Binder design against a Bacteroidales GNAT family acetyltransferase

The target is a GNAT family acetyltransferase from Bacteroidales, or possibly one domain of it: METDLKFRPFRSPADPGWDEAWAIYQNSFPQKEIRSLEDHLQALSDPHYTADGIWSDGRLIGILYYWTAPEYVYIEHLAISPDLRGANMGSRVLEAFCRKAGRIVLEIDPPETEIAVRRLRFYERLGFVRNDYHYVHPSFQRPYEPHQLVLMSYPKAMTDEECRSFERFVRDPVLRYSCHGKKE

The starting minibinder is: MTRKEREAQELARAIVGLLRHLRERGMSEAELAEMIRASVAYIEKKGLSAEVFRRRARREFGL

The predicted pose of the binder on its target:
Amino acid sequence: METDLKFRPFRSPADPGWDEAWAIYQNSFPQKEIRSLEDHLQALSDPHYTADGIWSDGRLIGILYYWTAPEYVYIEHLAISPDLRGANMGSRVLEAFCRKAGRIVLEIDPPETEIAVRRLRFYERLGFVRNDYHYVHPSFQRPYEPHQLVLMSYPKAMTDEECRSFERFVRDPVLRYSCHGKKE
Amino acid sequence: MTRKEREAQELARAIVGLLRHLRERGMSEAELAEMIRASVAYIEKKGLSAEVFRRRARREFGL
Repeated sequence: METDLKFRPFRSPADPGWDEAWAIYQNSFPQKEIRSLEDHLQALSDPHYTADGIWSDGRLIGILYYWTAPEYVYIEHLAISPDLRGANMGSRVLEAFCRKAGRIVLEIDPPETEIAVRRLRFYERLGFVRNDYHYVHPSFQRPYEPHQLVLMSYPKAMTDEECRSFERFVRDPVLRYSCHGKKE
Repeated sequence: MTRKEREAQELARAIVGLLRHLRERGMSEAELAEMIRASVAYIEKKGLSAEVFRRRARREFGL
């Protein structure tokens, strides 16, 4: 039962639910994996970037921030409000979005911990495929902290060429809105 | 070539490619040196030799 989920883009801090969404963002990811407020606001002006609030029954239940590339959607951040995690809400949200987007790329931590293995299996159950490509992210904020991530793709694997193209897309425009992006 | 050696080569490729793009956005020599040191530390923390990365970085960035 997937009805009643609504994805509504944030345009500015004045939009309903902004403060709650910002809190979810800051509390759901390591600091190095999120943008500063200033960089996030600049990213909102990029035509490839969409920062959705996830709404159910008039209530903000999570965030889904993503980039639209020519042949796929890159889910950068997906988080469900802690108050709602016991209802399989993450699966329901992602299933609805997969039907809408058709092809998705996302990053997960290498499956080297129990938690990371559970996340890998969560995405695999939903039709995502692990790609055996060596991919490194520099972090969005200082200090520079390179870290290897695993590329997952829906509904099928990526070729090496597709992985390299994804790397280029992350390098520009995605990282333009980070501590590595020089404006002007 | 061993599995670890192949992994070190692939990781070096990925990091050098990343640093090349970051440098193109305007980076001081001091910032680049810091990022190279951090990249070496990261590779070694993963249990891999940083020799390939050092060689590629020297070739790419003129160190």

Every structure and every effect on binding described here is a computed prediction, and none is a measurement.

1. The edit L19M is predicted to be harmful. In the starting design, L19 on the binder's first helix rests against the target's Y144. Methionine is also hydrophobic, but it is longer, unbranched and more flexible, and it may fit this spot less well. The candidate has no reliably modelled binding mode, so that remains a guess. Leucine stays.

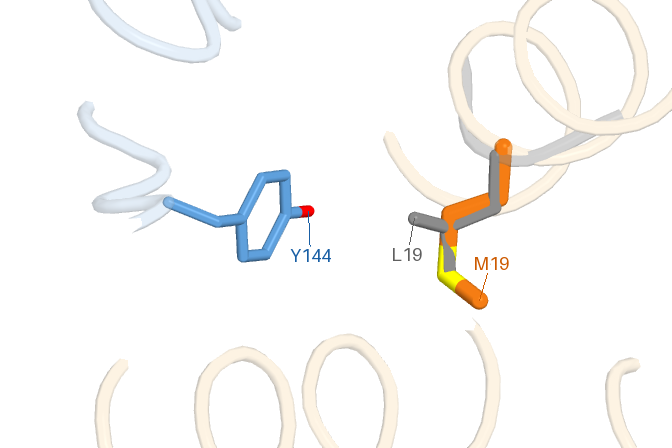
The L19M edit beside target Y144, with the old side chain in gray, the new one in orange and the target's residues in blue. The close-ups each come from a single predicted structure, whose polar contacts are dashed; the text counts only contacts that most of the models share.

2. With E10T, predicted binding is weaker. Binder E10, earlier on the same helix, lies against target H134. Threonine is shorter and branches next to the backbone, which could limit its reach and strain the helix. The prediction settles on no convincing complex in which to check this, and the edit is dropped.

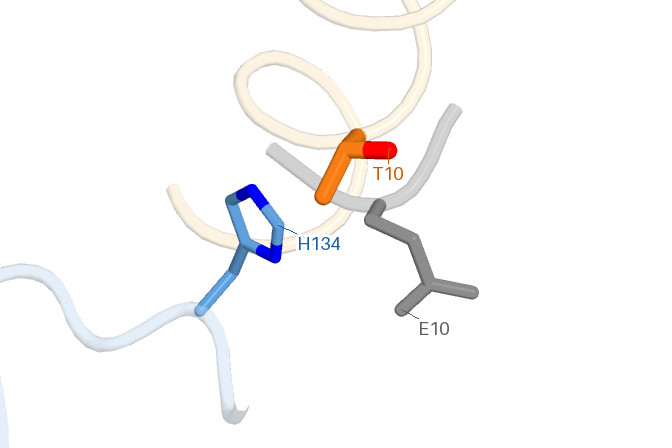
The E10T edit and target H134.

3. For L18D, computed binding goes down sharply. Binder L18 sits against the ring of target P138, a nonpolar surface well suited to leucine. Aspartate offers less hydrocarbon and carries a charge that is costly to remove from water, a likely reason for the loss. The candidate cannot be placed on the target with confidence, and the starting sequence remains the working design.

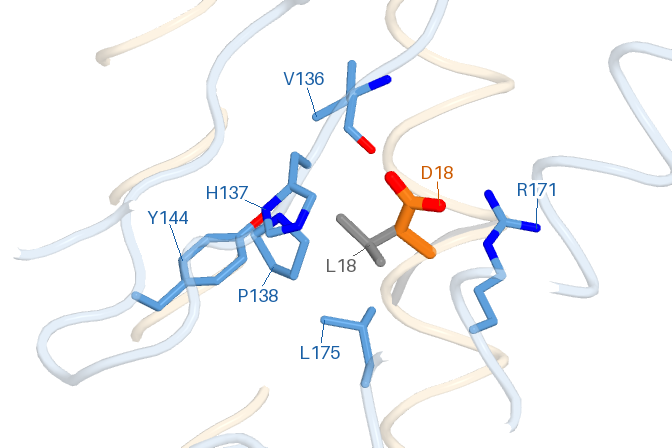
The L18D variant laid onto the earlier design's pose, among target V136, H137, P138, Y144, R171 and L175.

4. The edit E10N makes predicted affinity much higher. Asparagine lies against target H134 as glutamate did, and the changes appear elsewhere. Binder K46 gains a salt bridge with target E112, while binder R13 loses its hydrogen bonds to target Y133 and the H134 backbone, and binder A14 leaves target V136. A compact, neutral amide may let the helix settle differently beside the histidine. Removing the charge cannot be the whole explanation, since threonine does that too, and the contacts do not account for the size of the gain. This candidate becomes the working design.

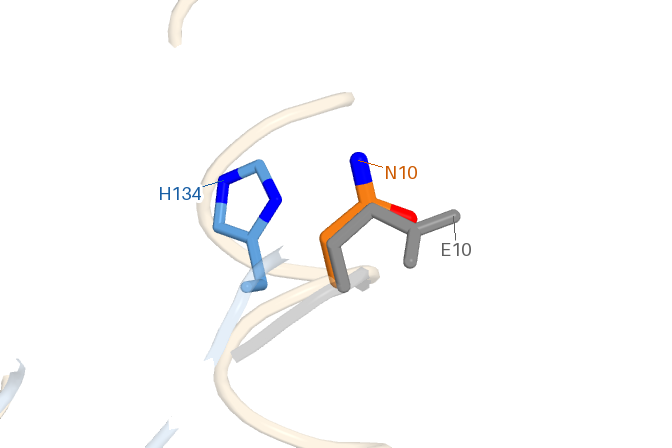
The E10N edit and target H134.

5. The candidate carrying H21V ranks lower in predicted binding. Binder H21, on the first helix, both leans on target R171 and forms a hydrogen bond to its backbone. Valine preserves the packing but has no polar group in its side chain. In this setting, the missing hydrogen bond is a plausible cause of the decline. The working design keeps its histidine.

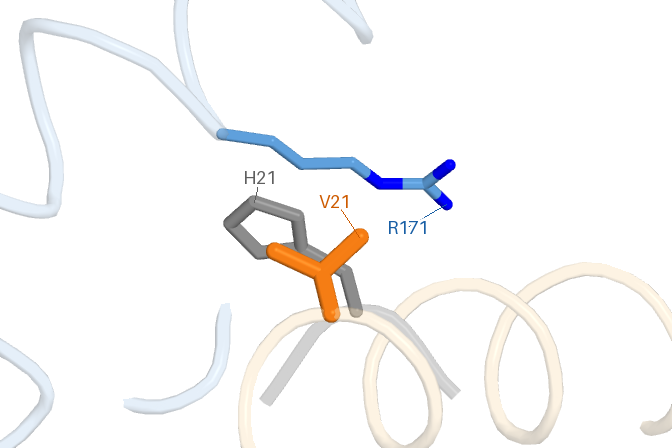
The H21V edit and target R171.

6. The edit N10A is predicted to be very harmful. Alanine still touches target H134, so proximity to that residue is evidently not enough. Glutamate, threonine and alanine all fare worse than asparagine here, which suggests that the site favors an amide of this length, able to donate as well as accept hydrogen bonds. N10 is retained.

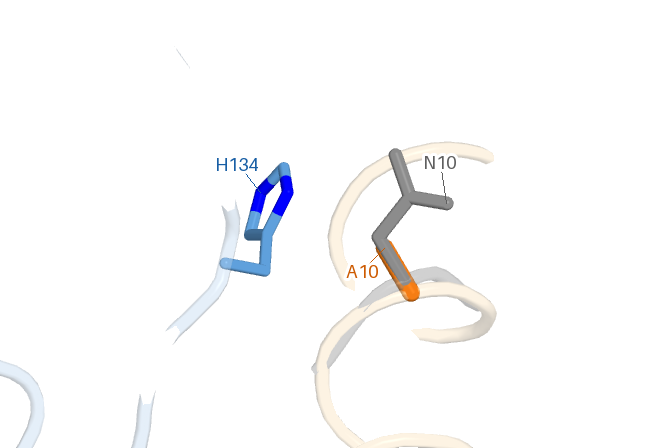
The N10A edit and target H134.

7. After H21R, predicted binding is far weaker. The histidine's contacts with target R171 disappear and the binder takes a different pose, with the new arginine touching and hydrogen bonding to target S45. In the earlier pose it would bring a positive charge up against R171, so repulsion may be what displaces the binder. The edit is not kept.

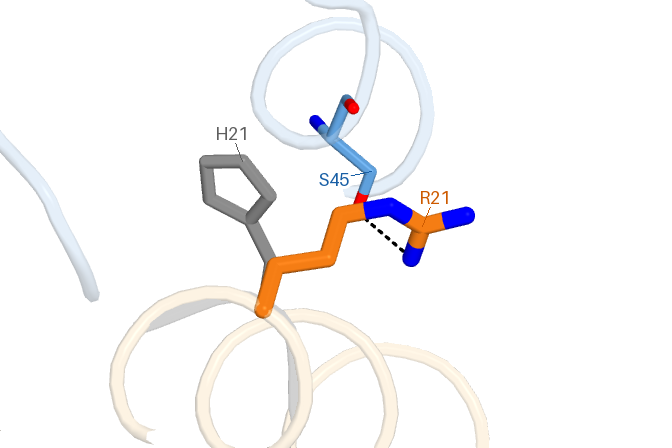
The H21R edit and target S45, with the old binder laid onto the new pose.

8. The edit L18R sends computed binding steeply down. In the working design, binder L18 covers both V136 and P138 of the target. The arginine variant docks differently, lying against target R11 and L44 and forming hydrogen bonds to their backbones and to target S45. Since both a negative and a positive replacement are heavily penalized, the V136 and P138 patch appears to need a nonpolar partner. Leucine stays.

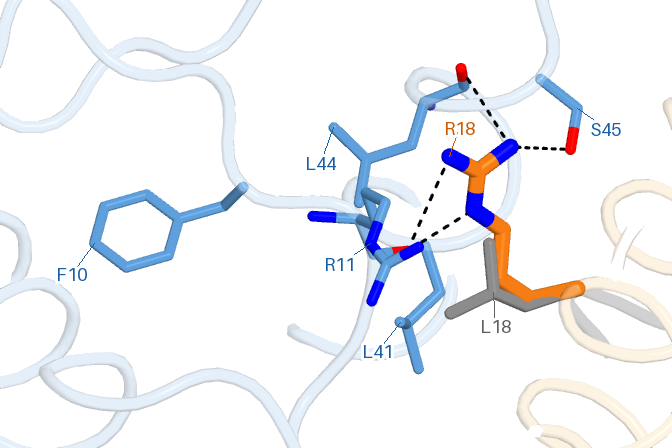
The L18R edit near target F10, R11, L41, L44 and S45, with the old binder laid onto the new pose.

9. The charge reversal R25E is predicted to be helpful. Binder R25, at the end of the first helix, forms a hydrogen bond to the backbone of target H180 and rests on target G181. Glutamate trades these contacts for a salt bridge with target K182. With target R171 and R176 also nearby, this region is rich in positive charge and probably suits an acidic side chain better than a basic one. The edit joins N10 in the working design.

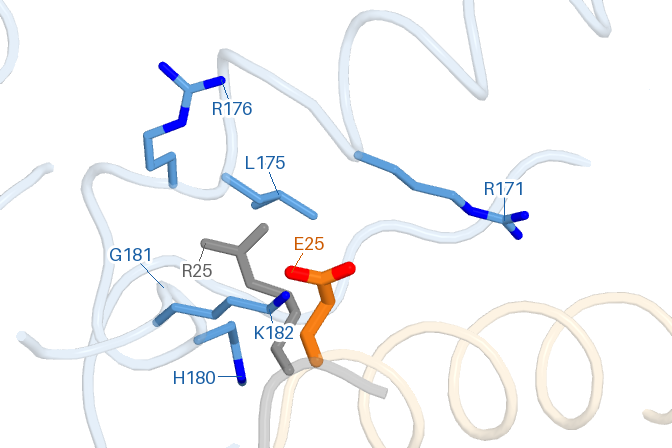
The R25E edit among target R171, L175, R176, H180, G181 and K182.

10. The edit H21V, now made with E25 in place, gives stronger predicted binding. In this background, binder H21 only packs against target R171 and has no hydrogen bond to lose. Valine maintains the packing, and binder E25, a helical turn away, gains a salt bridge with R171. The smaller side chain may leave room for the two charges to meet. The contrast with candidate 5 shows that an edit's value can depend on its neighbors. V21 is carried forward with N10 and E25.

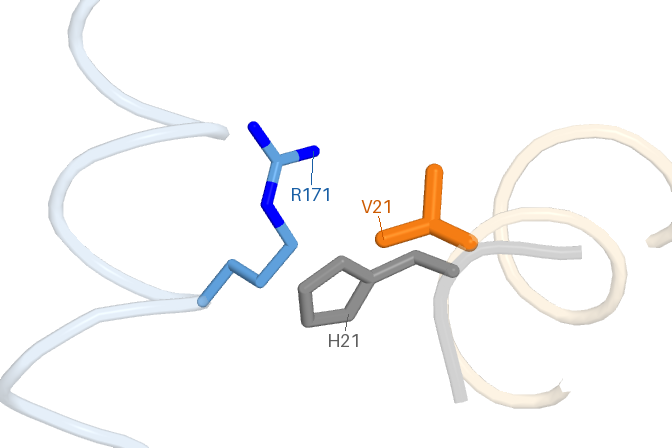
The H21V edit and target R171, in the design carrying E25.

11. With V21L, predicted affinity is essentially unchanged. Leucine rests against target R171 just as valine does. Either can presumably lie along the hydrocarbon portion of the arginine side chain, so the position seems to allow some latitude in aliphatic size and branching. The edit offers no advantage, and the working design keeps valine.

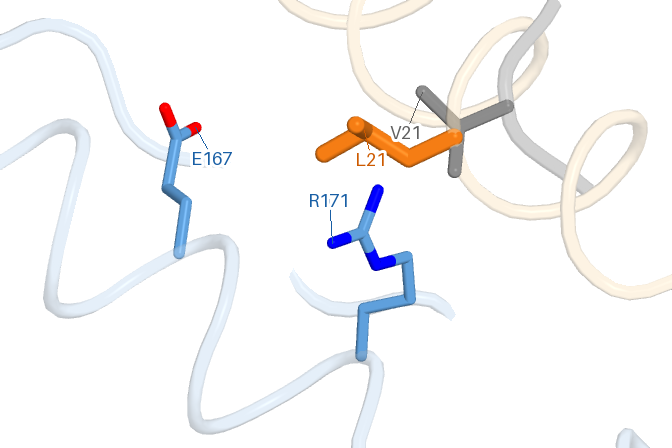
The V21L edit near target E167 and R171.

12. The candidate with Y42A ranks far lower in computed binding. Binder Y42, on the second helix, spreads across target P146, H147 and Q148 and forms a hydrogen bond to the Q148 backbone. Alanine only grazes P146. Binder A38 also loses contact with P146, and binder K46 loses its hydrogen bond to Q148. A new salt bridge between binder K45 and target E145 does not make up the difference. The tyrosine probably anchors this helix on the target loop through both its ring and its hydroxyl, and it is retained.

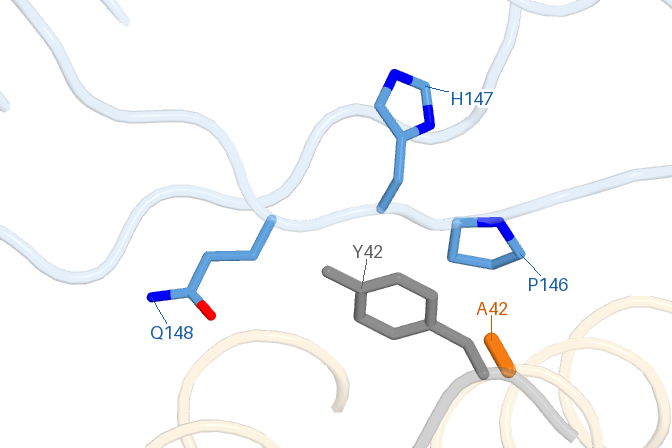
The Y42A edit beside target P146, H147 and Q148.

13. For E7R, predicted affinity is lower. Binder E7, near the start of the first helix, sits close to the like charge of target E112, and arginine turns that pairing into a salt bridge. Binder Y42 and K45 also gain packing and a salt bridge, respectively, with target E145, but binder K46 loses its hydrogen bond to target Q148. That loss may matter, although the contacts do not clearly explain the result. A better local charge match does not guarantee a better interface, and E7 stays.

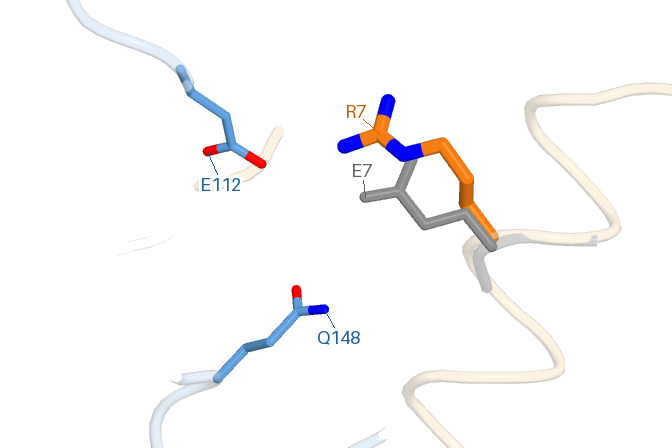
The E7R edit near target E112 and Q148.

14. With M35H, computed binding drops substantially. Binder M35, on the second helix, reaches both Y144 and P146 of the target, whereas histidine touches only Y144. The surroundings rearrange as well. Binder A14 meets target V136, binder L19 packs on target Y144, and binder S39 forms a hydrogen bond to that tyrosine. Meanwhile binder E34 leaves Y144, binder A38 leaves P146, and the salt bridge from binder E25 to target R171 breaks. A rigid, polar ring probably cannot fill this space the way a flexible, nonpolar methionine does. The edit is discarded.

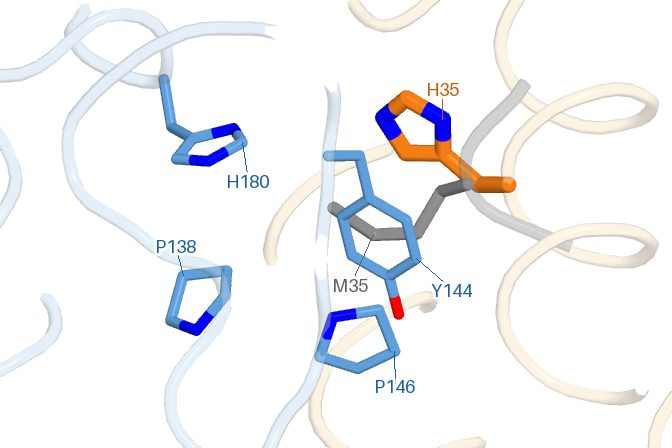
The M35H edit among target P138, Y144, P146 and H180.

15. The edit V21R makes predicted binding much weaker. The contact with target R171 is lost as the binder shifts, and the new arginine instead touches target S45 and forms a hydrogen bond to the backbone of target L44. This echoes candidate 7: with or without binder E25, an arginine at position 21 appears incompatible with a pose facing R171. Valine remains.

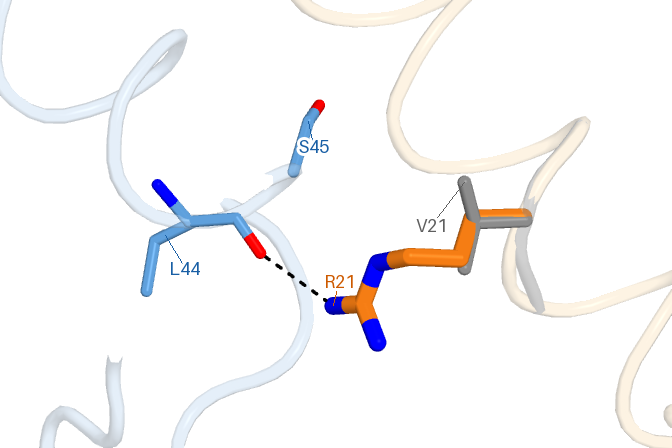
The V21R edit near target L44 and S45, with the old binder laid onto the new pose.

16. The edit L22D is predicted to be strongly harmful. Binder L22, on the first helix, lies against target H180, and with aspartate in its place no dependable pose emerges. Although an acid is favored at nearby position 25, position 22 probably needs nonpolar bulk against the histidine ring. The working design is left as it is.

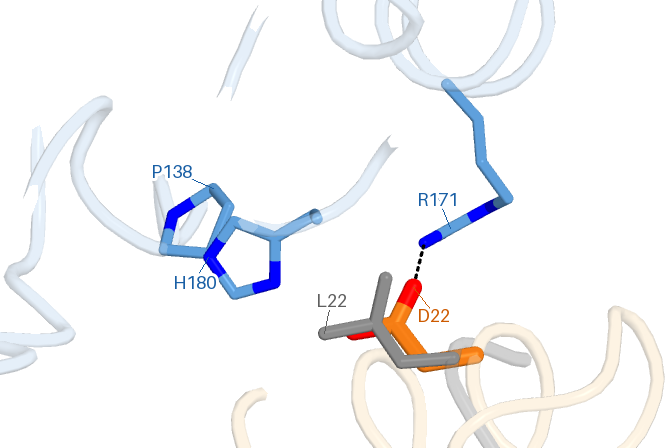
The L22D edit near target P138, R171 and H180.

The best design overall is candidate 10, which carries E10N, H21V and R25E. Its interface is modelled with confidence, and its predicted binding is far stronger than that of the starting design. Its sequence is: MTRKEREAQNLARAIVGLLRVLREEGMSEAELAEMIRASVAYIEKKGLSAEVFRRRARREFGL

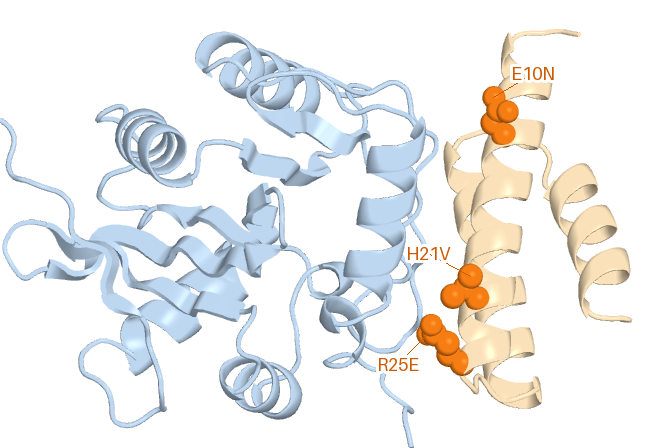
The whole final complex, with the target in pale blue, the binder in pale orange and the side chains that differ from the start as orange spheres.

The predictions favor a binder that lays nonpolar side chains along the target's loops and places polar ones around them. On the binder's first helix, I15 and L18 cover target V136, L18 also covers P138, and L22 meets H180, while leucine is preferred to methionine at position 19. On the second helix, flexible M35 and small A38 lie across target Y144 and P146, and Y42 supplies a broad aromatic contact with P146 through Q148 and a hydrogen bond to the backbone.

Among the residues tried at binder position 10, the predictions favor asparagine, which hydrogen bonds to target H134 in the final model. Target R171 is best met by glutamate at binder position 25 together with valine or leucine at 21. Binder E31 and E34 pair with target R142, E31 also reaches K182, and binder K46 engages target E112 and Q148, although no edit tests these residues directly.

The predictions disfavor charge at binder position 18, aspartate at 22, arginine at 21, histidine at 35, and trimming N10 or Y42 to alanine. They also disfavor arginine at position 7 despite its salt bridge, so a new charge pair is best judged by what happens to the rest of the interface.